Engineering a nanobody against a DUF4286 family protein

An arginine, its long hydrocarbon stem ending in a positive charge, sits beside a phenylalanine in a helix of our target, a bacterial DUF4286 family protein. The binder is a 114-residue nanobody. All structures and binding outcomes here come from computation, and none has been measured.

Target sequence: MVFYEVSVEVRADLATAFEQYMRDKHLPEIMATGCFVAIRFDQATETLYRTCYQAETLEDYDRYLSEHAADMRFDFMQHFPEGCTPSRLVFNELFTLKRVEKTDEKFF

Starting nanobody: QVQLVESGGGLVQVGGSLRLSCVVSGSDFSRSDVGWYRQAPGKRREMVADILSDGDTIYAGSVKGRFTISRDNAKKTSYLQMNNVKPEDTGVYYCRLNSGRPYWGQGTQVTVSS

Co-folded model of the target and the binder:
């Protein structure tokens, strides 16, 4: 798994419009590219947001960069020409731990 | 009228280095994102690197750690430093500018030889 994380500091007067744009247009359109298996949109403060894009492989992430990313950033800048400050990190998953569901293992 | 002119392409040996330049005219370069793409014969054009108007950089996984993108807003120029080049880096390298719409240069050929 490859995780592409974008954090955005948003000017307070834009926060409601930003959330609506992300929910209604930007993230659905990115999901429709087929490059990511999951997208999560989180809020840390009233003005700080994070989107985590989960790609199955590095090749899927690179395909997003080559075919879609510039156009998606352009669309974002058309809606928010100022007042949003993004930062970006890419992570390779090393491992995941999950709680074991004992009820699935045994008869009830 | 927006124009993009790439230069610096040519023949380079495997493991060598090459620096590409893209000079932009007719736009507000400092407020635009600029990137480098490449295309080998019979293959799709692929993104190599982007440098955003705020200076943040994005790299394709295949070039990360070997290539460095930079910009000089005063000269309206983007640079692509290609280090430790591989045969897979062979192709035509295009500059792309996002300014109201996408603009493309004519491309510069890079050929990696053994």
């Amino acid at each position: 798994m490859v995780f592409y994380e974008v954090s955005v500091e948003v000017r307070a007067d834009l926060a409601t419009a930003f959330e609506q744009y992300m929910r209604d247009k930007h993230l659905p359109e990115i999901m429709a590219t087929g490059c990511f298996v999951a997208i999560r949109f989180d809020q840390a403060t009233e003005t700080l947001y994070r989107t985590c894009y989960q790609a199955e492989t590095l090749e899927d992430y690179d395909r997003y960069l080559s075919e879609h990313a510039a156009d998606m950033r352009f669309d974002f800048m058309q809606h928010f020409p100022e007042g949003c400050t993004p930062s970006r990190l890419v992570f390779n998953e090393l491992f995941t731990l999950k709680r074991v569901e004992k009820t699935d293992e045994k008869f009830f | 009228q927006v124009q993009l002119v790439e230069s610096g392409g040519g023949l380079v040996q495997v493991g060598g280095s090459l620096r590409l330049s893209c000079v932009v005219s007719g736009s507000d370069f400092s407020r635009s994102d600029v990137g480098w793409y490449r295309q080998a014969p019979g293959k799709r054009r692929e993104m190599v690197a982007d440098i955003l108007s705020d200076g943040d950089t994005i790299y394709a996984g295949s070039v990360k750690g070997r290539f460095t993108i930079s910009r000089d807003n005063a000269k309206k120029t983007s640079y692509l430093q290609m280090n430790n080049v591989k045969p897979e880096d062979t192709g035509v390298y295009y500059c792309r500018l996002n300014s109201g719409r996408p603009y493309w240069g004519q491309g510069t050929q890079v050929t990696v030889s053994s």

Residues are numbered sequentially along each chain, not by an antibody scheme. Every swap is made in the nanobody, and each mutant is compared with the working design, the best so far. The starting nanobody has no reliably modelled position on the target.

Mutant 1. With p.Pro100 replacing glycine in CDR3, written p.Gly100Pro, the modelled interface improves. The nanobody now settles on the target, and the proline lightly brushes target Phe74. So small a contact suggests that stiffening of the loop may also contribute. This becomes the working design.

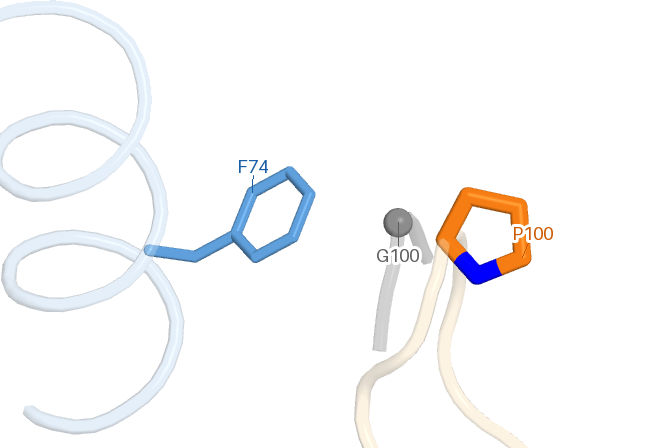
The p.Gly100Pro swap near target Phe74, with the old residue in gray, the new one in orange and the target in blue. Here and below, any dashes link polar atoms that lie close in one sampled model; the text follows the consensus of the predictions, so the two can differ.

Mutant 2. Combining p.Asp50Asn in CDR2 with p.Pro100Tyr gives a much poorer predicted binder. Previously Asp50 formed a salt bridge with target Arg73 and Pro100 grazed target Phe74; now no dependable pose emerges. Either the lost charge or the exchange of proline for a bulky aromatic could be responsible.

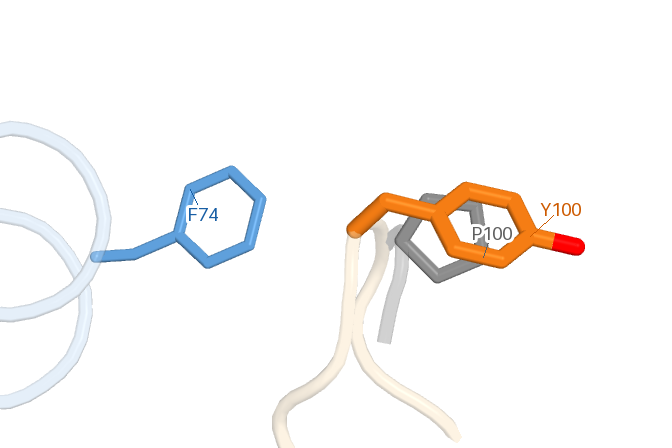
The p.Pro100Tyr swap laid onto the earlier pose, beside target Phe74.

Mutant 3. The CDR2 pair p.Ser53Ala and p.Ile58Lys ranks far worse. Ser53 had no consistent partner, whereas Ile58 rested against target Leu65, and the mutant cannot be placed reliably. Lysine may be unwelcome near a leucine and the target's arginines, although its effect is not isolated.

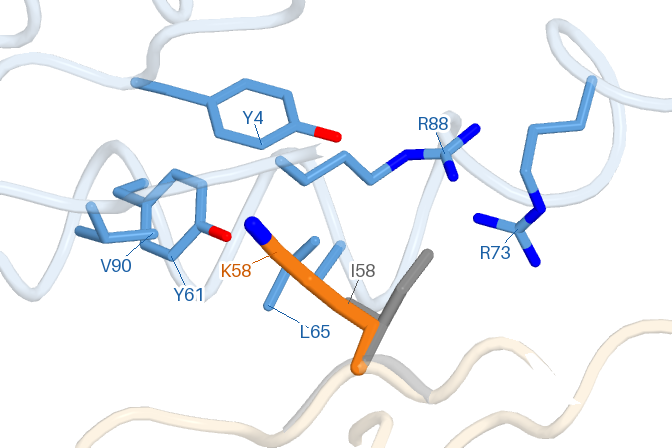
The p.Ile58Lys swap laid onto the earlier pose, with target Tyr4, Leu65, Arg73 and Arg88.

Mutant 4. The CDR1 swap p.Ser32Glu leaves predicted binding essentially unchanged. Neither residue keeps a contact with the target, so the added charge apparently finds no partner. Ser32 stays.

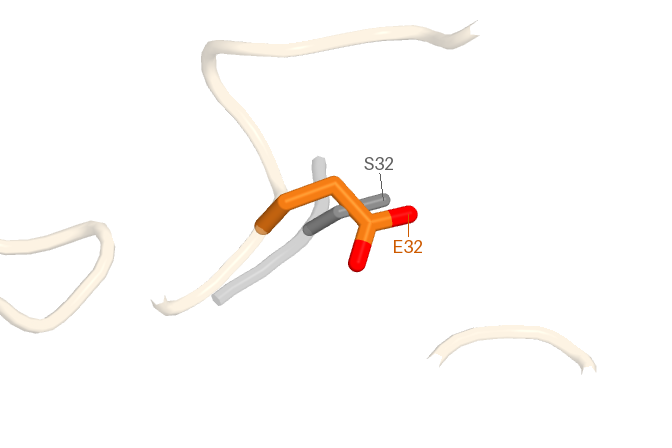
The p.Ser32Glu swap, with no target residue near enough to draw.

Mutant 5. Carrying p.Ile58Phe and the CDR3 swap p.Pro102Ala, this mutant is expected to be a weaker binder. Its placement becomes uncertain, leaving no clear counterpart to the contact between Ile58 and target Leu65. Pro102 made no lasting contact but may shape its loop, so either swap could matter.

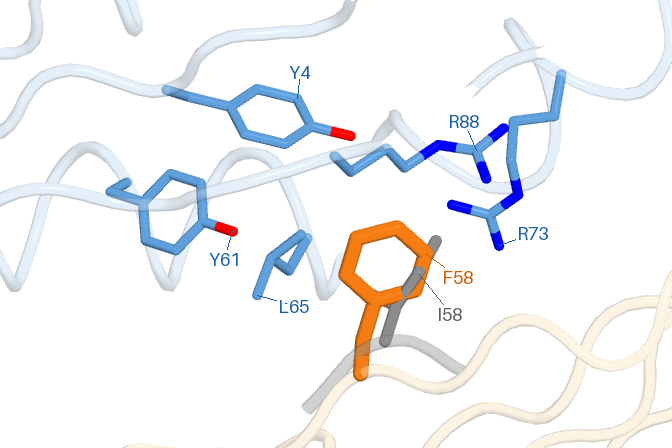
The p.Ile58Phe swap among target Tyr4, Tyr61, Leu65, Arg73 and Arg88.

Mutant 6. Together, p.Asp33Gly in CDR1 and p.Ser99Gly in CDR3 are expected to enhance affinity greatly. Position 33 gives up a salt bridge with target Arg73, while position 99, formerly without a steady partner, skims target Phe74. In CDR2, Leu52 and Asp54 now lie against target Met77, and Asp56 gains a backbone hydrogen bond with target Arg73. Packing of Ile58 on target Leu65 and of Asn98 on target Phe74 fades. Removing side chains may let the loops settle differently, repaying the lost salt bridge. Both glycines enter the working design.

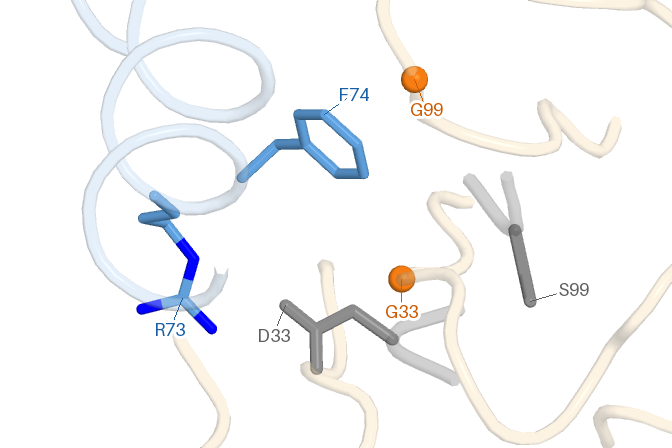
The p.Asp33Gly and p.Ser99Gly swaps with target Arg73 and Phe74.

Mutant 7. With p.Gly99Phe, the modelled interface deteriorates sharply. Glycine just reached target Phe74, but an aromatic ring in its place yields no trustworthy pose. There may be too little room for it.

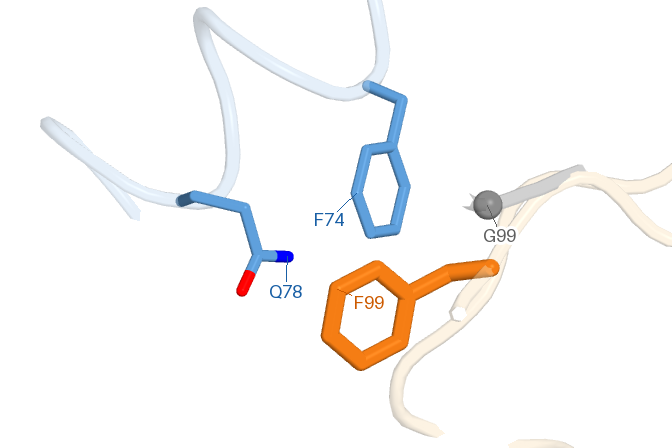
The p.Gly99Phe swap laid onto the earlier pose, near target Phe74 and Gln78.

Mutant 8. The reversion p.Gly99Ser ranks far worse. Serine loses the light contact with target Phe74, and the nanobody shifts. Framework residues Tyr37 and Met47 leave target Ser66, and Leu52 leaves target Arg73. Ile58 returns to target Leu65, and nanobody Gly61 gains a backbone hydrogen bond with target Asp62. Since Gly33 is still present, this isolates the value of Gly99; what Gly33 adds remains unresolved.

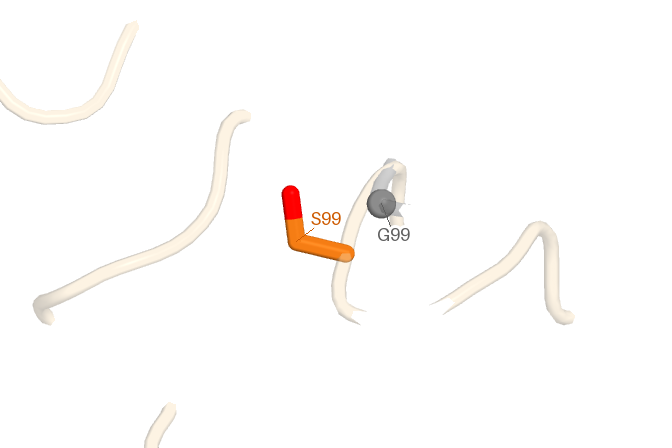
The p.Gly99Ser swap, with the old binder laid onto the new pose and no target residue close enough to show.

Mutant 9. Introducing p.Gly99Tyr is expected to reduce affinity greatly. The touch on target Phe74 again gives way to an undefined pose. Because small serine also fares badly, position 99 probably needs either the absence of a side chain or a backbone bend that glycine allows.

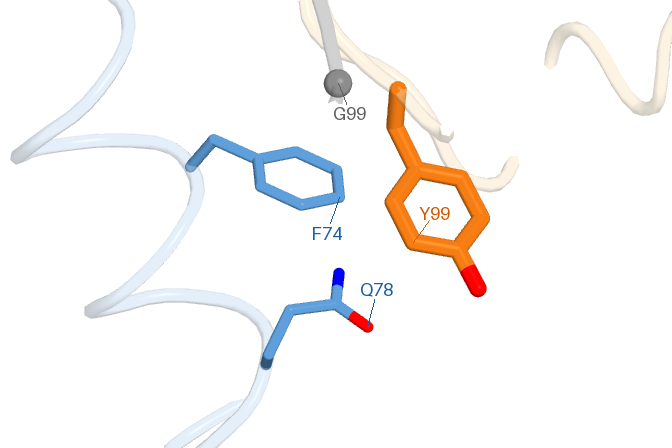
The p.Gly99Tyr swap laid onto the earlier pose, near target Phe74 and Gln78.

Mutant 10. The CDR2 swaps p.Leu52Met and p.Asp54Glu make a far poorer predicted binder. Leu52 lay against target Arg73 and Met77, and Asp54 against that same methionine; the mutant has no convincing placement. Both replacements keep their chemical class but are longer, hinting that shape matters for at least one.

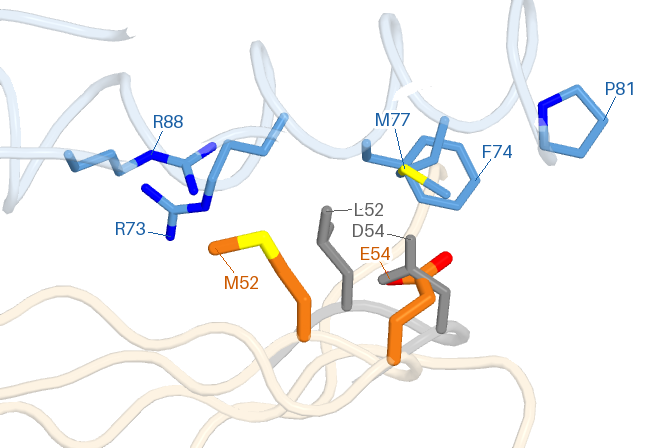
The p.Leu52Met and p.Asp54Glu swaps with target Arg73, Phe74, Met77 and Arg88.

Mutant 11. Pairing p.Leu52Tyr with p.Ile58Met ranks much worse. Tyr52 keeps target Arg73 but loses target Met77. Ile58 touched target Arg73 and Arg88, whereas Met58 meets target Tyr4, Leu65 and Arg88. Around target Arg73, Asp54 gains a salt bridge, but Asp50 loses its own and Asp56 loses its backbone hydrogen bond. The new contacts seem not to compensate for this disturbance, which cannot be assigned to one swap.

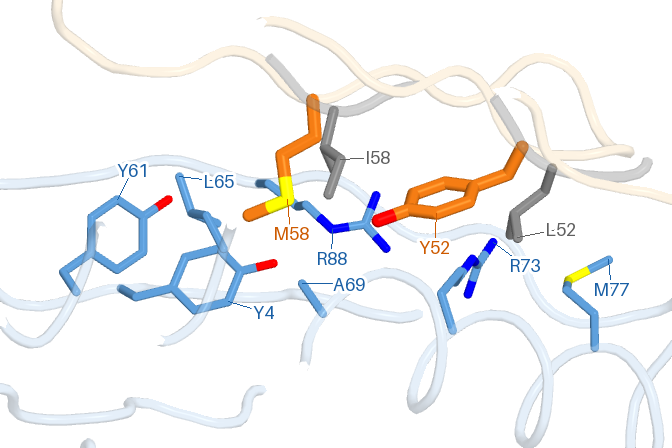
The p.Ile58Met and p.Leu52Tyr swaps with target Tyr4, Leu65, Arg73, Met77 and Arg88.

Mutant 12. After p.Asp56Asn in CDR2, the nanobody is expected to be a much weaker binder. Asp56 formed salt bridges with target Arg73 and Arg88, plus the backbone hydrogen bond with the former. Asn56 merely grazes target Thr16 in a different pose. The side chains are nearly the same size, so the negative charge probably anchors the loop.

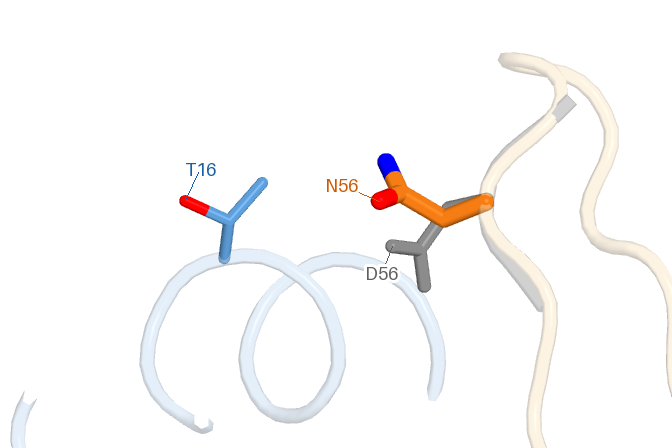
The p.Asp56Asn swap near target Thr16, with the old binder laid onto the new pose.

Mutant 13. The CDR3 swap p.Asn98Ser gives a better predicted binder. Asparagine only brushed target Ala70 and Phe74, while serine sits firmly against the phenylalanine. Asp50 gains packing on target Ala70, and Ser53 replaces Asp54 against target Met77. The shorter side chain may permit a closer approach to the helix. Ser98 joins the working design.

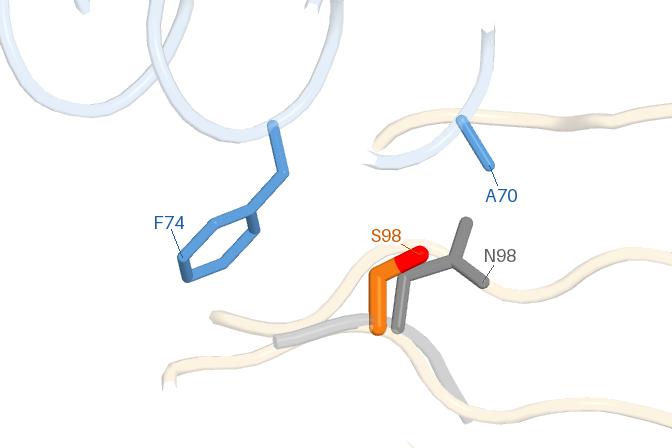
The p.Asn98Ser swap beside target Ala70 and Phe74.

Mutant 14. With p.Ile58Val, the modelled interface deteriorates greatly. Isoleucine leaned on target Arg73 and Arg88, but valine only skims target Leu65. Leu52 also loses target Met77, which Asp54 regains. One carbon fewer apparently leaves too little side chain to cover the arginines.

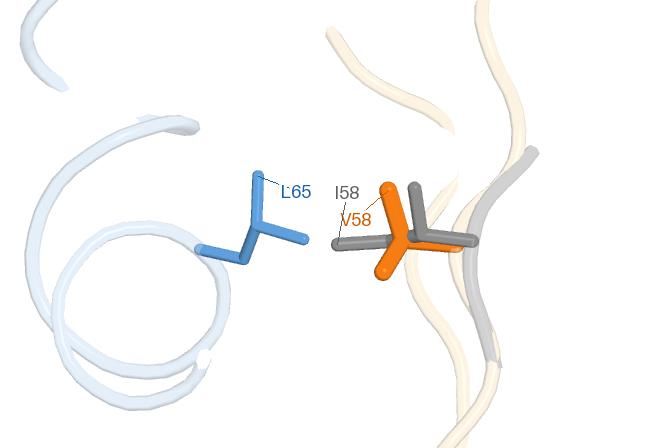
The p.Ile58Val swap near target Leu65, with the old binder laid onto the new pose.

Mutant 15. The combination of p.Ile51Phe in CDR2 and p.Ser98Ala ranks far worse. Position 51 loses its faint contact with target Arg73, and position 98 moves from target Phe74 to Ala70. Asp54 gains a salt bridge with target Arg88 and Ile58 reaches target Leu65. However, Asp50 leaves target Ala70, Leu52 leaves target Met77, and Asp56 loses its backbone hydrogen bond with target Arg73. The added bulk or the missing hydroxyl could each explain this rearrangement.

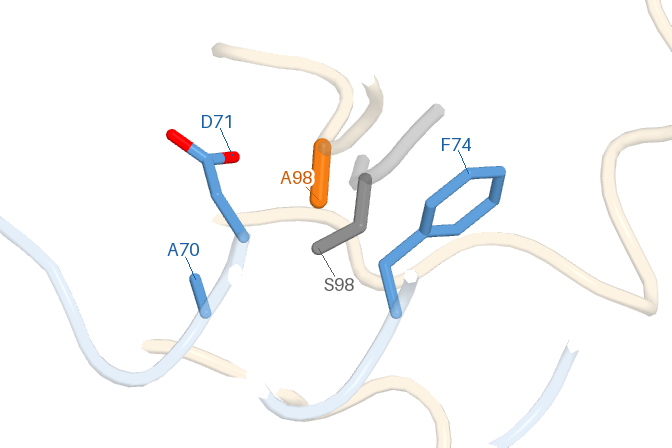
The p.Ser98Ala swap with target Ala70, Asp71 and Phe74.

Mutant 16. Alone, p.Ile51Leu ranks about level with the working design. Both isomers lightly touch target Arg73, and the position seems to tolerate either. Leu52 gains target Phe74 and Asp54 gains target Met77, without a clear benefit. Ile51 stays.

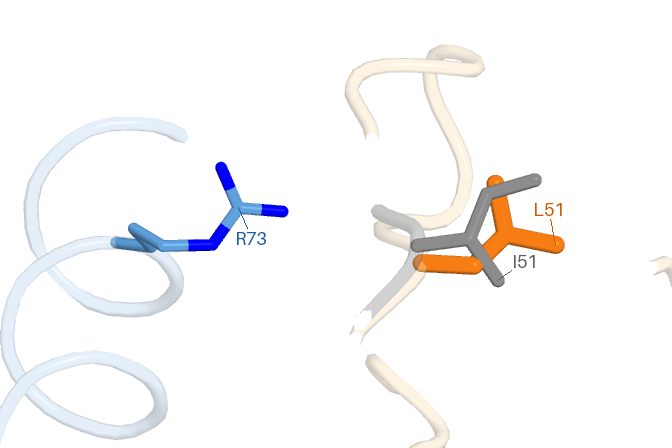
The p.Ile51Leu swap beside target Arg73.

Mutant 17. Tested singly, p.Ile58Phe is expected to reduce affinity sharply. The ring keeps target Arg73 and Arg88 and adds target Leu65. Elsewhere, however, Met47, Asp50 and Ser53 lose their packing on target Ser66, Ala70 and Met77, respectively. The larger side chain may prop the surfaces apart. Taken with valine, this suggests a narrow preference for isoleucine's size and shape.

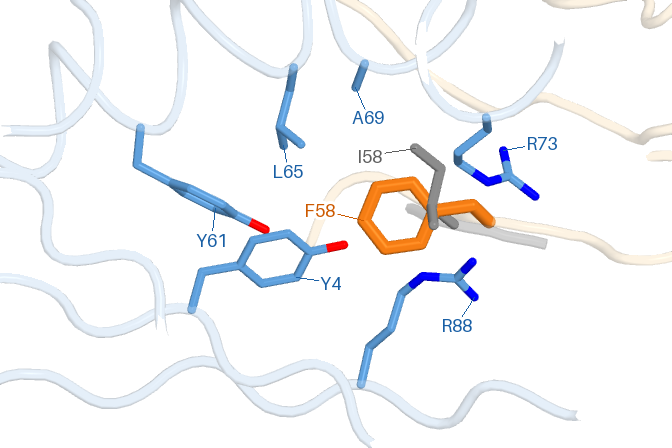
The p.Ile58Phe swap among target Tyr4, Leu65, Ala69, Arg73 and Arg88.

Mutant 18. With p.Asp56Glu, the nanobody is a much poorer predicted binder. Glutamate keeps the salt bridge with target Arg88 but loses both the salt bridge and the hydrogen bond with target Arg73. Asp50, Ser53 and Ile58 lose packing on target Ala70, Met77 and Arg88, respectively, although Asp54 regains the methionine. Nanobody Arg44 also approaches the like-charged target Arg63. Read alongside asparagine, this implies that position 56 needs both the charge and the short reach of aspartate.

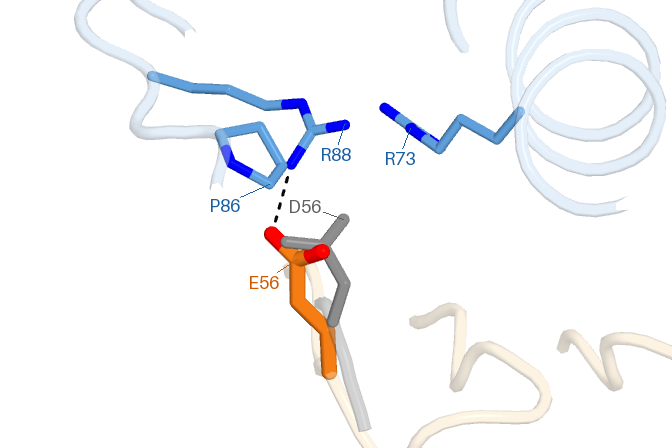
The p.Asp56Glu swap with target Arg73, Pro86 and Arg88.

The best design overall is mutant 13, carrying p.Asp33Gly, p.Asn98Ser, p.Ser99Gly and p.Gly100Pro. It ranks far better than the start, and its interface is predicted with confidence.

Final nanobody: QVQLVESGGGLVQVGGSLRLSCVVSGSDFSRSGVGWYRQAPGKRREMVADILSDGDTIYAGSVKGRFTISRDNAKKTSYLQMNNVKPEDTGVYYCRLSGPRPYWGQGTQVTVSS

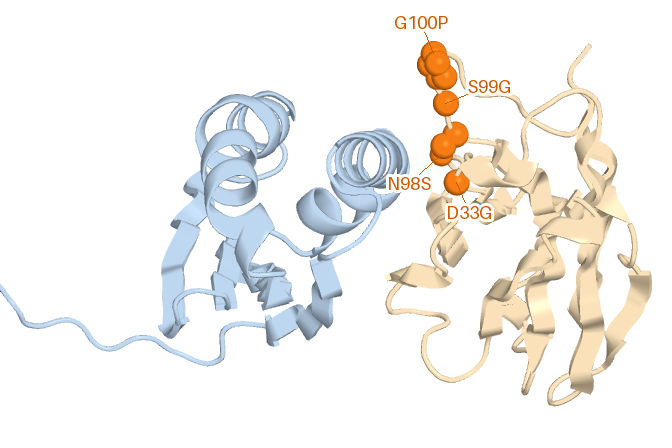
The final complex, with the target in pale blue, the nanobody in pale orange and the changed side chains as orange spheres.

The predictions favor a binder organized around target Arg73. Nanobody Asp50 pairs with its charge, and Asp56 bridges it to target Arg88. Medium, branched hydrophobic side chains complete the setting: Ile58 against the arginines, and Leu52 against target Arg73 and Met77, with Ser53 also meeting the methionine. At target Phe74, the favored CDR3 is compact, with Ser98, Gly99 and Pro100. Nanobody Arg96 forms a salt bridge with target Asp71, Tyr37 rests on target Ser66, and Met47 contacts target Leu65 and Ser66, though none of these positions is tested by a swap.

The models argue against neutralizing or lengthening Asp56, shrinking or enlarging Ile58, and adding a side chain at position 99. They favor preserving the fit around the target's arginines over gaining extra contacts that disturb it.